# Side-chain substitutions in a minibinder for a gamma-glutamyl AIG2-like cyclotransferase

The site on this Leeuwenhoekiella gamma-glutamyl AIG2-like cyclotransferase poses a problem of mixed chemistry. Aromatic rings lie among acidic and basic side chains and exposed backbone groups, and a binder must cover the nonpolar surfaces while compensating any polar group that it takes from water. All structures here are computed, and each statement about binding is a prediction drawn from scoring a modelled interface, not a measurement.

Target sequence: MAFLFTYGSLQNIKIQKELFGRKLEGKKDILKKYRLGTIKIPENHPQAKTYFIAIYTGDKYDQIAGSVYELQDFELALADEYEGSSYERKIITLASNTKANIYCEIQKNNID

Starting binder, 76 residues: NRLPRGYRMTKKELKEAREFLEKNPDEAESAARELLKSVGVSVSDLDPDEFREFAEYAAFGILNGTLEDVPFYFGP

Computed backbone of the complex, before any changes:
Amino acid sequence: MAFLFTYGSLQNIKIQKELFGRKLEGKKDILKKYRLGTIKIPENHPQAKTYFIAIYTGDKYDQIAGSVYELQDFELALADEYEGSSYERKIITLASNTKANIYCEIQKNNID
Amino acid sequence: NRLPRGYRMTKKELKEAREFLEKNPDEAESAARELLKSVGVSVSDLDPDEFREFAEYAAFGILNGTLEDVPFYFGP
Repeated sequence: MAFLFTYGSLQNIKIQKELFGRKLEGKKDILKKYRLGTIKIPENHPQAKTYFIAIYTGDKYDQIAGSVYELQDFELALADEYEGSSYERKIITLASNTKANIYCEIQKNNID
Repeated sequence: NRLPRGYRMTKKELKEAREFLEKNPDEAESAARELLKSVGVSVSDLDPDEFREFAEYAAFGILNGTLEDVPFYFGP
């Protein structure tokens, strides 16, 4: 069992049913010290699509509103497959004090 | 194979959304700005093609009565 904080399409009930086979019960929450930026992700579509991505800023005035869901371990693995390799997944403490997984900007060390 | 990330408009839906945006730019762009504000994204953080992409989805949302869903098409 794990919590997932989502700020995007995983909040959509149709997508939840298609991906997890069930509607998720969620609770609104806030991810502090992050802001939304954008990335372009290539797909089978002719052009890459723009998506939001959580970027850590450390600024107390930055926040992202979203929803938190409790997932089984296999459901979190399904979410990883759905979100793909353009995001990193980390555990962060939300404004509610819930520890949840989030999809965020990949943090790279200096290029090896 | 893989479930596609987010909602993608069909060719017909995109054409209708683009026509609405062309004929009603103030309405669609104002809706897009309000939705971006609701998720904490400043329009100044988007380049023009990103904002236009979001405005096309806002137009689609107006046409279908699904404006509240539009930001959800754009992220995890």

Each candidate is made from, and compared with, the best design so far, called the reference. Substitutions always refer to the binder.

## Phe74Asp

Predicted affinity falls with Phe74Asp. The aspartate keeps the backbone hydrogen bond to target Phe52, meets target Tyr51 and forms a salt bridge with target Lys49, but the original side-chain packing against Phe52 disappears. Binder Arg5 also loses its salt bridge to target Glu83. The new charge pair apparently cannot repay these losses.

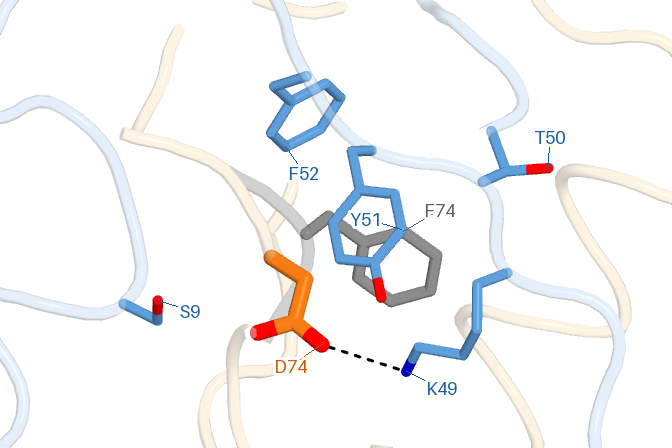
Phe74Asp beside target Lys49, Tyr51 and Phe52, with the old side chain gray, the new one orange and target residues blue. Only one of the repeated predictions is pictured each time, with dashes for its possible hydrogen bonds; the text goes by what most predictions agree on, which may be fewer bonds.

## Pro4Gln

The Pro4Gln candidate is superior by the score and becomes the reference. Proline only grazes target Tyr82, and glutamine adds equally faint contacts with target Glu43 and His45. Binder Arg5 gains packing against target Tyr87, while binder Pro76 loses some of its own. A more flexible loop may help, but the contacts offer no clear explanation.

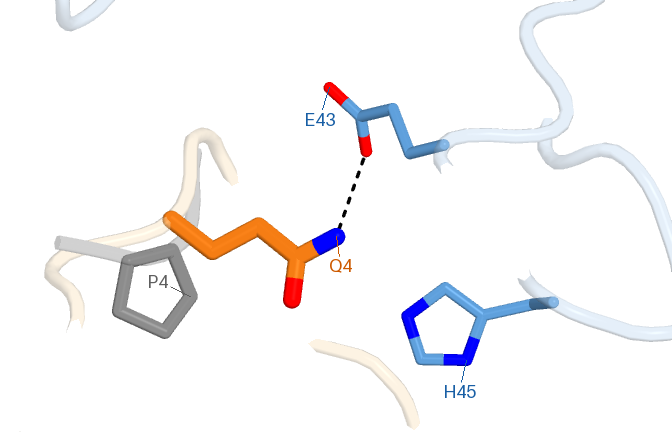
Pro4Gln with target Glu43 and His45.

## Arg8Gln/Tyr73Phe

Together, Arg8Gln and Tyr73Phe are expected to give a weaker binder. Arg8 forms a salt bridge with target Glu43 and hydrogen bonds to target His45 and nearby backbone, whereas the shorter, neutral glutamine merely brushes target Tyr51. Position 73 loses its backbone hydrogen bond to target Lys49. Either change could be responsible.

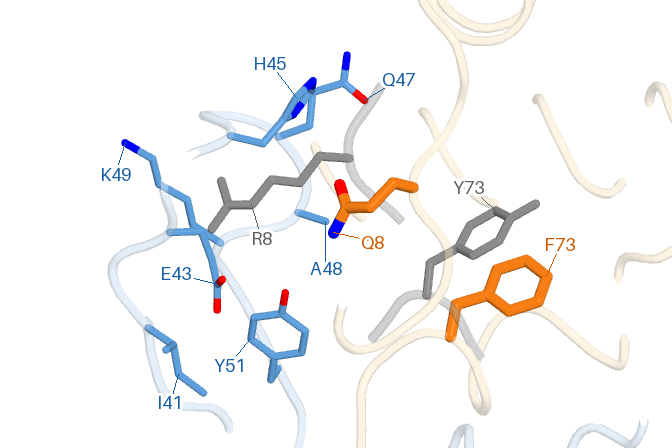
Arg8Gln/Tyr73Phe with target residues including Glu43, His45, Lys49 and Tyr51.

## Phe54Tyr

Phe54Tyr makes predicted affinity fall sharply. Both rings lie against target Phe52 from the binder's third helix, although binder Arg8 now loses its salt bridge to target Glu43. The added hydroxyl may fit poorly in this nonpolar setting, but the contacts do not account for so large an effect.

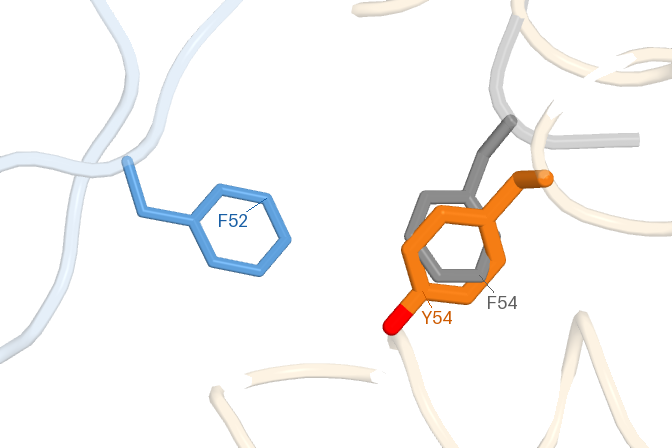
Phe54Tyr with target Phe52.

## Glu50Ser

With Glu50Ser, predicted affinity rises, and the substitution is carried forward. The third-helix glutamate has a hydrogen bond to target Thr38 and a salt bridge to target Lys40. Serine gives up both and hydrogen-bonds to target Thr50, while binder Val39 gains contact with target Leu36. A small polar group may sit against these strands more easily than a long, charged one.

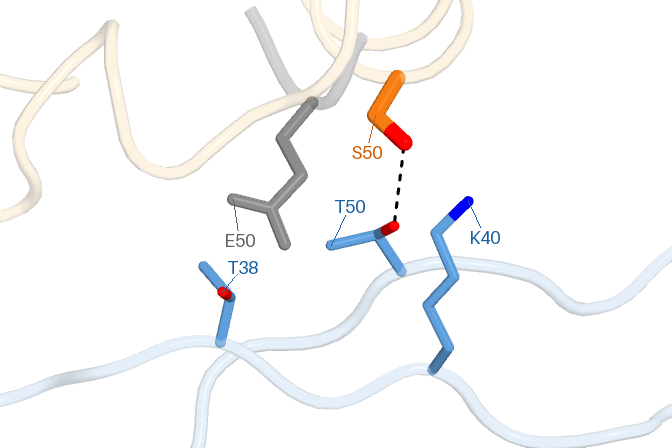
Glu50Ser with target Thr38, Lys40 and Thr50.

## Phe74Met/Pro76Lys

The Phe74Met/Pro76Lys candidate is far inferior by the score. Methionine still contacts target Phe52, and the terminal lysine preserves proline's backbone hydrogen bonds, adding one to the backbone of target Glu83 but losing contact with target Tyr103. These modest differences leave the result unexplained. Loss of the aromatic ring and confinement of a long cation are both possible costs.

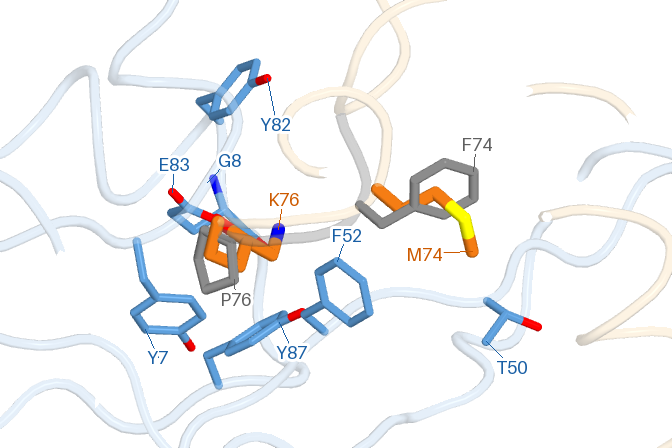
Phe74Met/Pro76Lys with target residues including Tyr7, Phe52, Glu83 and Tyr87.

## Phe72Ile

Phe72Ile leaves predicted affinity essentially unchanged, and the reference stays. In the binder's fourth helix, isoleucine loses the ring's contact with target Gln11 but retains packing against target Gly8 and the backbone hydrogen bond to target Ser9. The ring therefore seems dispensable.

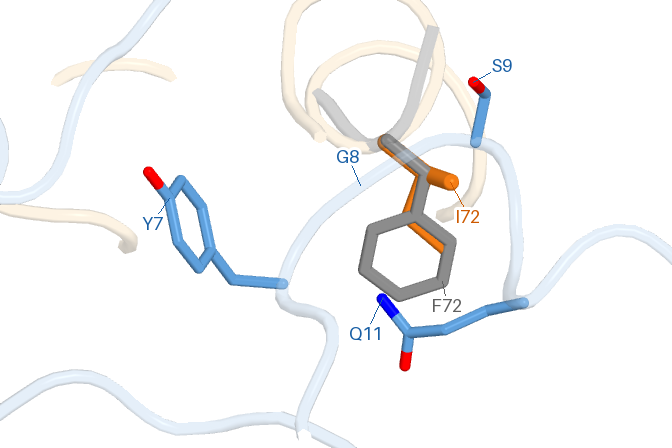
Phe72Ile with target Tyr7, Gly8, Ser9 and Gln11.

## Phe54Leu

A weaker binder is expected from Phe54Leu. Leucine is nonpolar, but it does not maintain phenylalanine's contact with target Phe52. Taken with the tyrosine result, this suggests that the position needs the reach of a ring without an added hydroxyl.

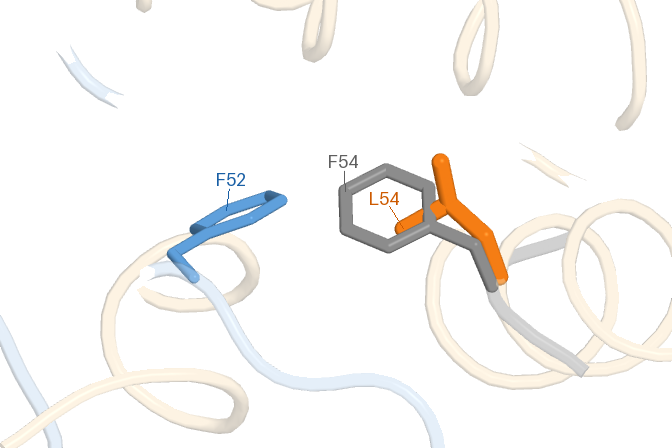
Phe54Leu with target Phe52.

## Arg5Trp

Predicted affinity falls steeply for Arg5Trp. From its loop, arginine lies against target Ile41 and Tyr51, pairs with target Glu43 and hydrogen-bonds to the backbone of target Glu83. Tryptophan instead contacts target Leu19, and binder Gly6 loses its hydrogen bond to target Tyr82. A bulky, neutral ring seems unable to replace a flexible cation among these acidic and aromatic groups.

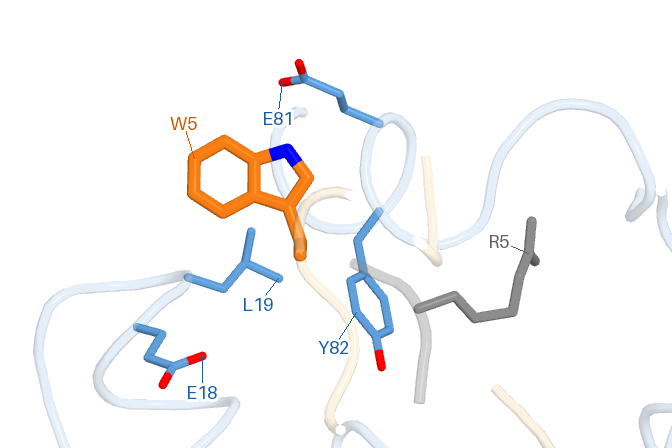
Arg5Trp, with the old binder laid onto the new pose, beside target Glu18, Leu19, Glu81 and Tyr82.

## Asp45Tyr/Phe72Ala

Asp45Tyr/Phe72Ala is about level with the reference by the score and is not retained. Loop position 45 remains peripheral, with aspartate skimming target Thr38 and tyrosine also skimming target Arg35 and Leu36. Ala72 loses target Gln11 but keeps the contacts with target Gly8 and Ser9. Unless the effects cancel, position 72 needs little bulk.

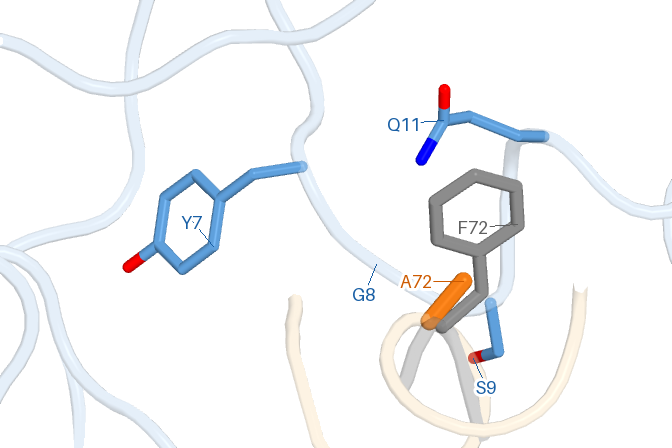
Phe72Ala with target Tyr7, Gly8, Ser9 and Gln11.

## Phe72Ile/Pro76Ala

Combining Phe72Ile with Pro76Ala is expected to give a stronger binder, and both enter the reference. Ile72 preserves the ring's contacts. Ala76 keeps backbone hydrogen bonds to target Thr6 and Tyr7 and packing against target Tyr7 and Tyr87, while releasing target Gly8, Glu83 and Tyr103. Binder Arg5 loses its salt bridge to target Glu43 but now lies against and hydrogen-bonds to Tyr87.

Because Phe72Ile alone is neutral, Pro76Ala probably supplies the gain, at least in this pairing. The smaller terminus may leave more room for the arginine.

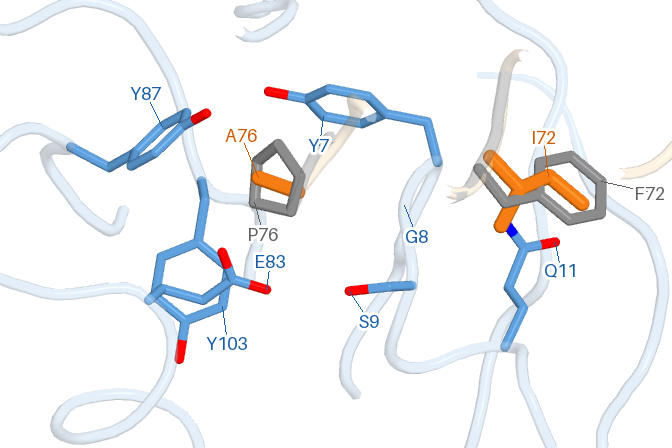
Phe72Ile/Pro76Ala with target residues including Tyr7, Gln11, Glu83 and Tyr87.

## Arg5Met

Arg5Met is greatly inferior by the score. Arginine here forms a salt bridge with target Glu83 and contacts target Ile41, Tyr51, Tyr82 and Tyr87; methionine retains only Tyr82. Since methionine is also long and flexible, this result and the tryptophan result point to the charged, hydrogen-bonding guanidinium group as the important feature.

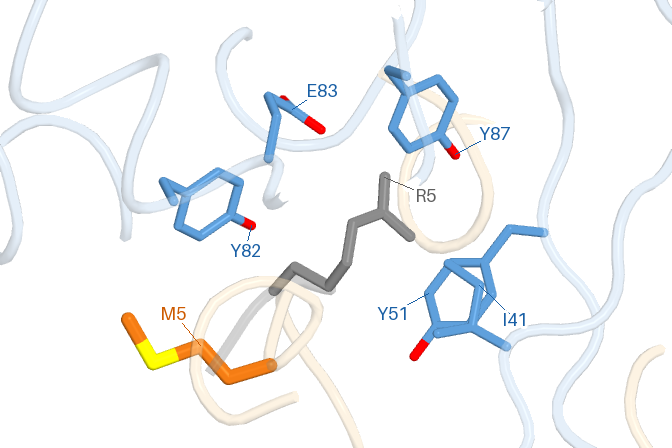
Arg5Met with target Ile41, Tyr51, Tyr82, Glu83 and Tyr87.

## Leu3His/Ser50Asn

The Leu3His/Ser50Asn candidate is expected to be a much weaker binder. In the reference, Leu3 rests against target Glu18, Leu19 and Tyr82, and Ser50 hydrogen-bonds to target Thr50. The candidate cannot be placed reliably on the target, so its contacts are unknown. Added polarity at position 3 or added bulk at position 50 could be the cause.

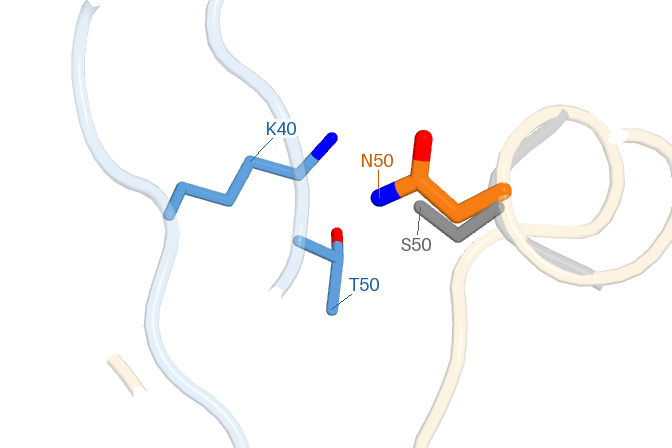
Ser50Asn, with the variant laid onto the earlier design's pose, beside target Lys40 and Thr50.

## Glu53Pro

Glu53Pro brings a large fall in predicted affinity. The glutamate lies along target Lys49 and forms a salt bridge with it, while the proline candidate yields no trustworthy binding arrangement. Proline removes the charge and lacks the amide hydrogen used in helical bonding, so it may also distort the binder's third helix.

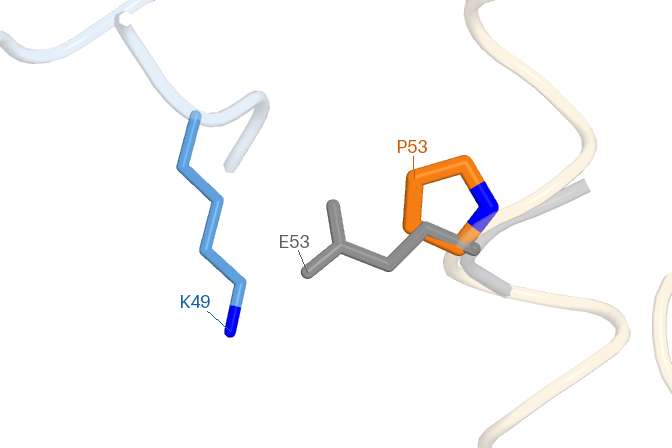
Glu53Pro, with the variant laid onto the earlier design's pose, beside target Lys49.

## Gly75Leu

By the score, Gly75Leu is markedly inferior. Glycine, in the terminal loop, lightly contacts target Tyr7, Gly8, Ser9, Phe52 and Glu83. Leucine holds no persistent contact, and the salt bridge between binder Glu53 and target Lys49 is lost. The passage is probably too narrow for this side chain.

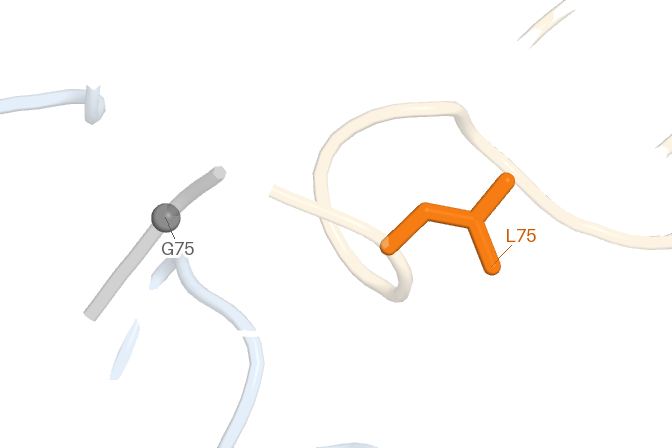
Gly75Leu, with the old binder laid onto the new pose and no target residue close enough to be drawn.

## Tyr7His

Predicted affinity falls when Tyr7His is introduced. The binder's loop tyrosine only brushes target Ser9, Asn12 and Ile15, and histidine sustains none of these contacts. Binder Arg5 also loses its hydrogen bond to target Tyr87, so the larger ring may help to position the loop.

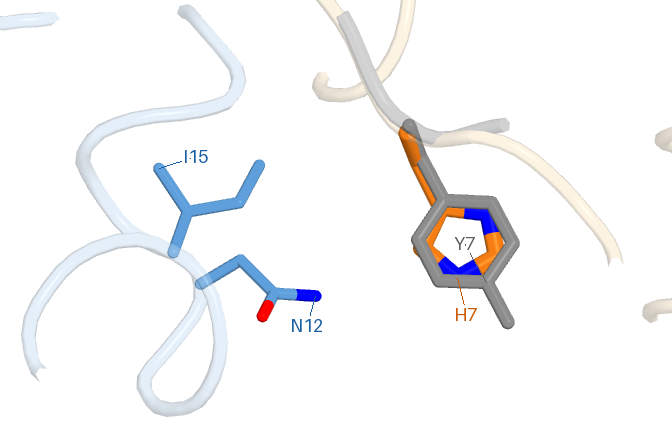
Tyr7His with target Asn12 and Ile15.

## Gln4Asn/Ala76Ser

Gln4Asn/Ala76Ser is expected to be a weaker binder. Position 4 stays in faint contact with target Tyr82. Ser76 adds a backbone hydrogen bond to target Gly8 but loses alanine's packing against target Tyr7. A hydroxyl may suit this aromatic setting less well than a methyl group, though neither substitution is isolated.

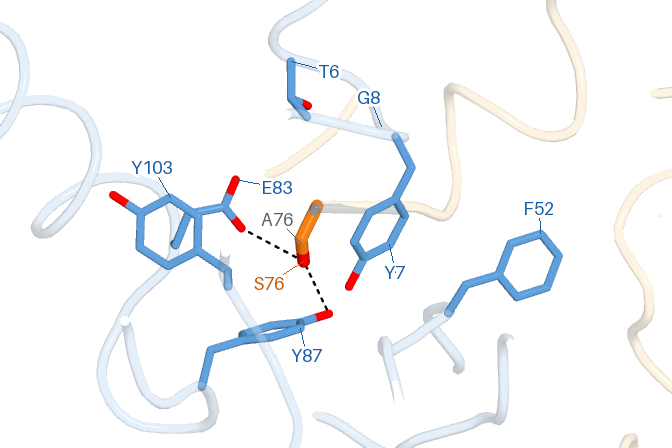
Ala76Ser with target residues including Thr6, Tyr7, Gly8 and Tyr87.

## The resulting design

The best design carries Pro4Gln/Glu50Ser/Phe72Ile/Pro76Ala. It is far superior to the start by the score, and its interface is predicted with confidence.

Final sequence: NRLQRGYRMTKKELKEAREFLEKNPDEAESAARELLKSVGVSVSDLDPDSFREFAEYAAFGILNGTLEDVPIYFGA

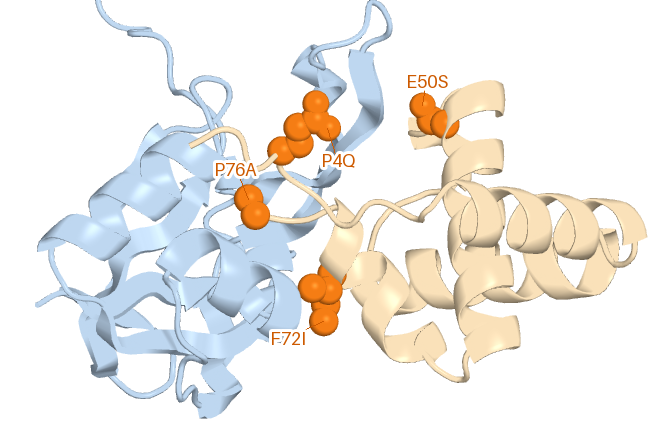
The final complex, with the target pale blue, the binder pale orange and side chains that differ from the start as orange spheres.

## What the target wants from a binder

The predictions favor arginine at binder position 5, reaching target Glu83 among the tyrosines, and phenylalanines at positions 54 and 74 against target Phe52. They favor a compact terminus, Gly75 followed by Ala76, whose backbone bonds to target Thr6 and Tyr7. On the target's strands, a small polar Ser50 suits Thr50, and an acidic Glu53 complements Lys49.

Binder Gln4 and Tyr7 are preferred despite their faint contacts, while Leu3 and Arg8 appear worth keeping on the evidence of paired substitutions only. Position 72 tolerates smaller nonpolar side chains.

The predictions disfavor neutral hydrophobic replacements for Arg5, a hydroxyl or a shorter side chain at position 54, an acid at 74, bulk at 75 and proline at 53. An extra salt bridge is not in itself a predicted gain, and the fit of the surrounding residues appears to matter more.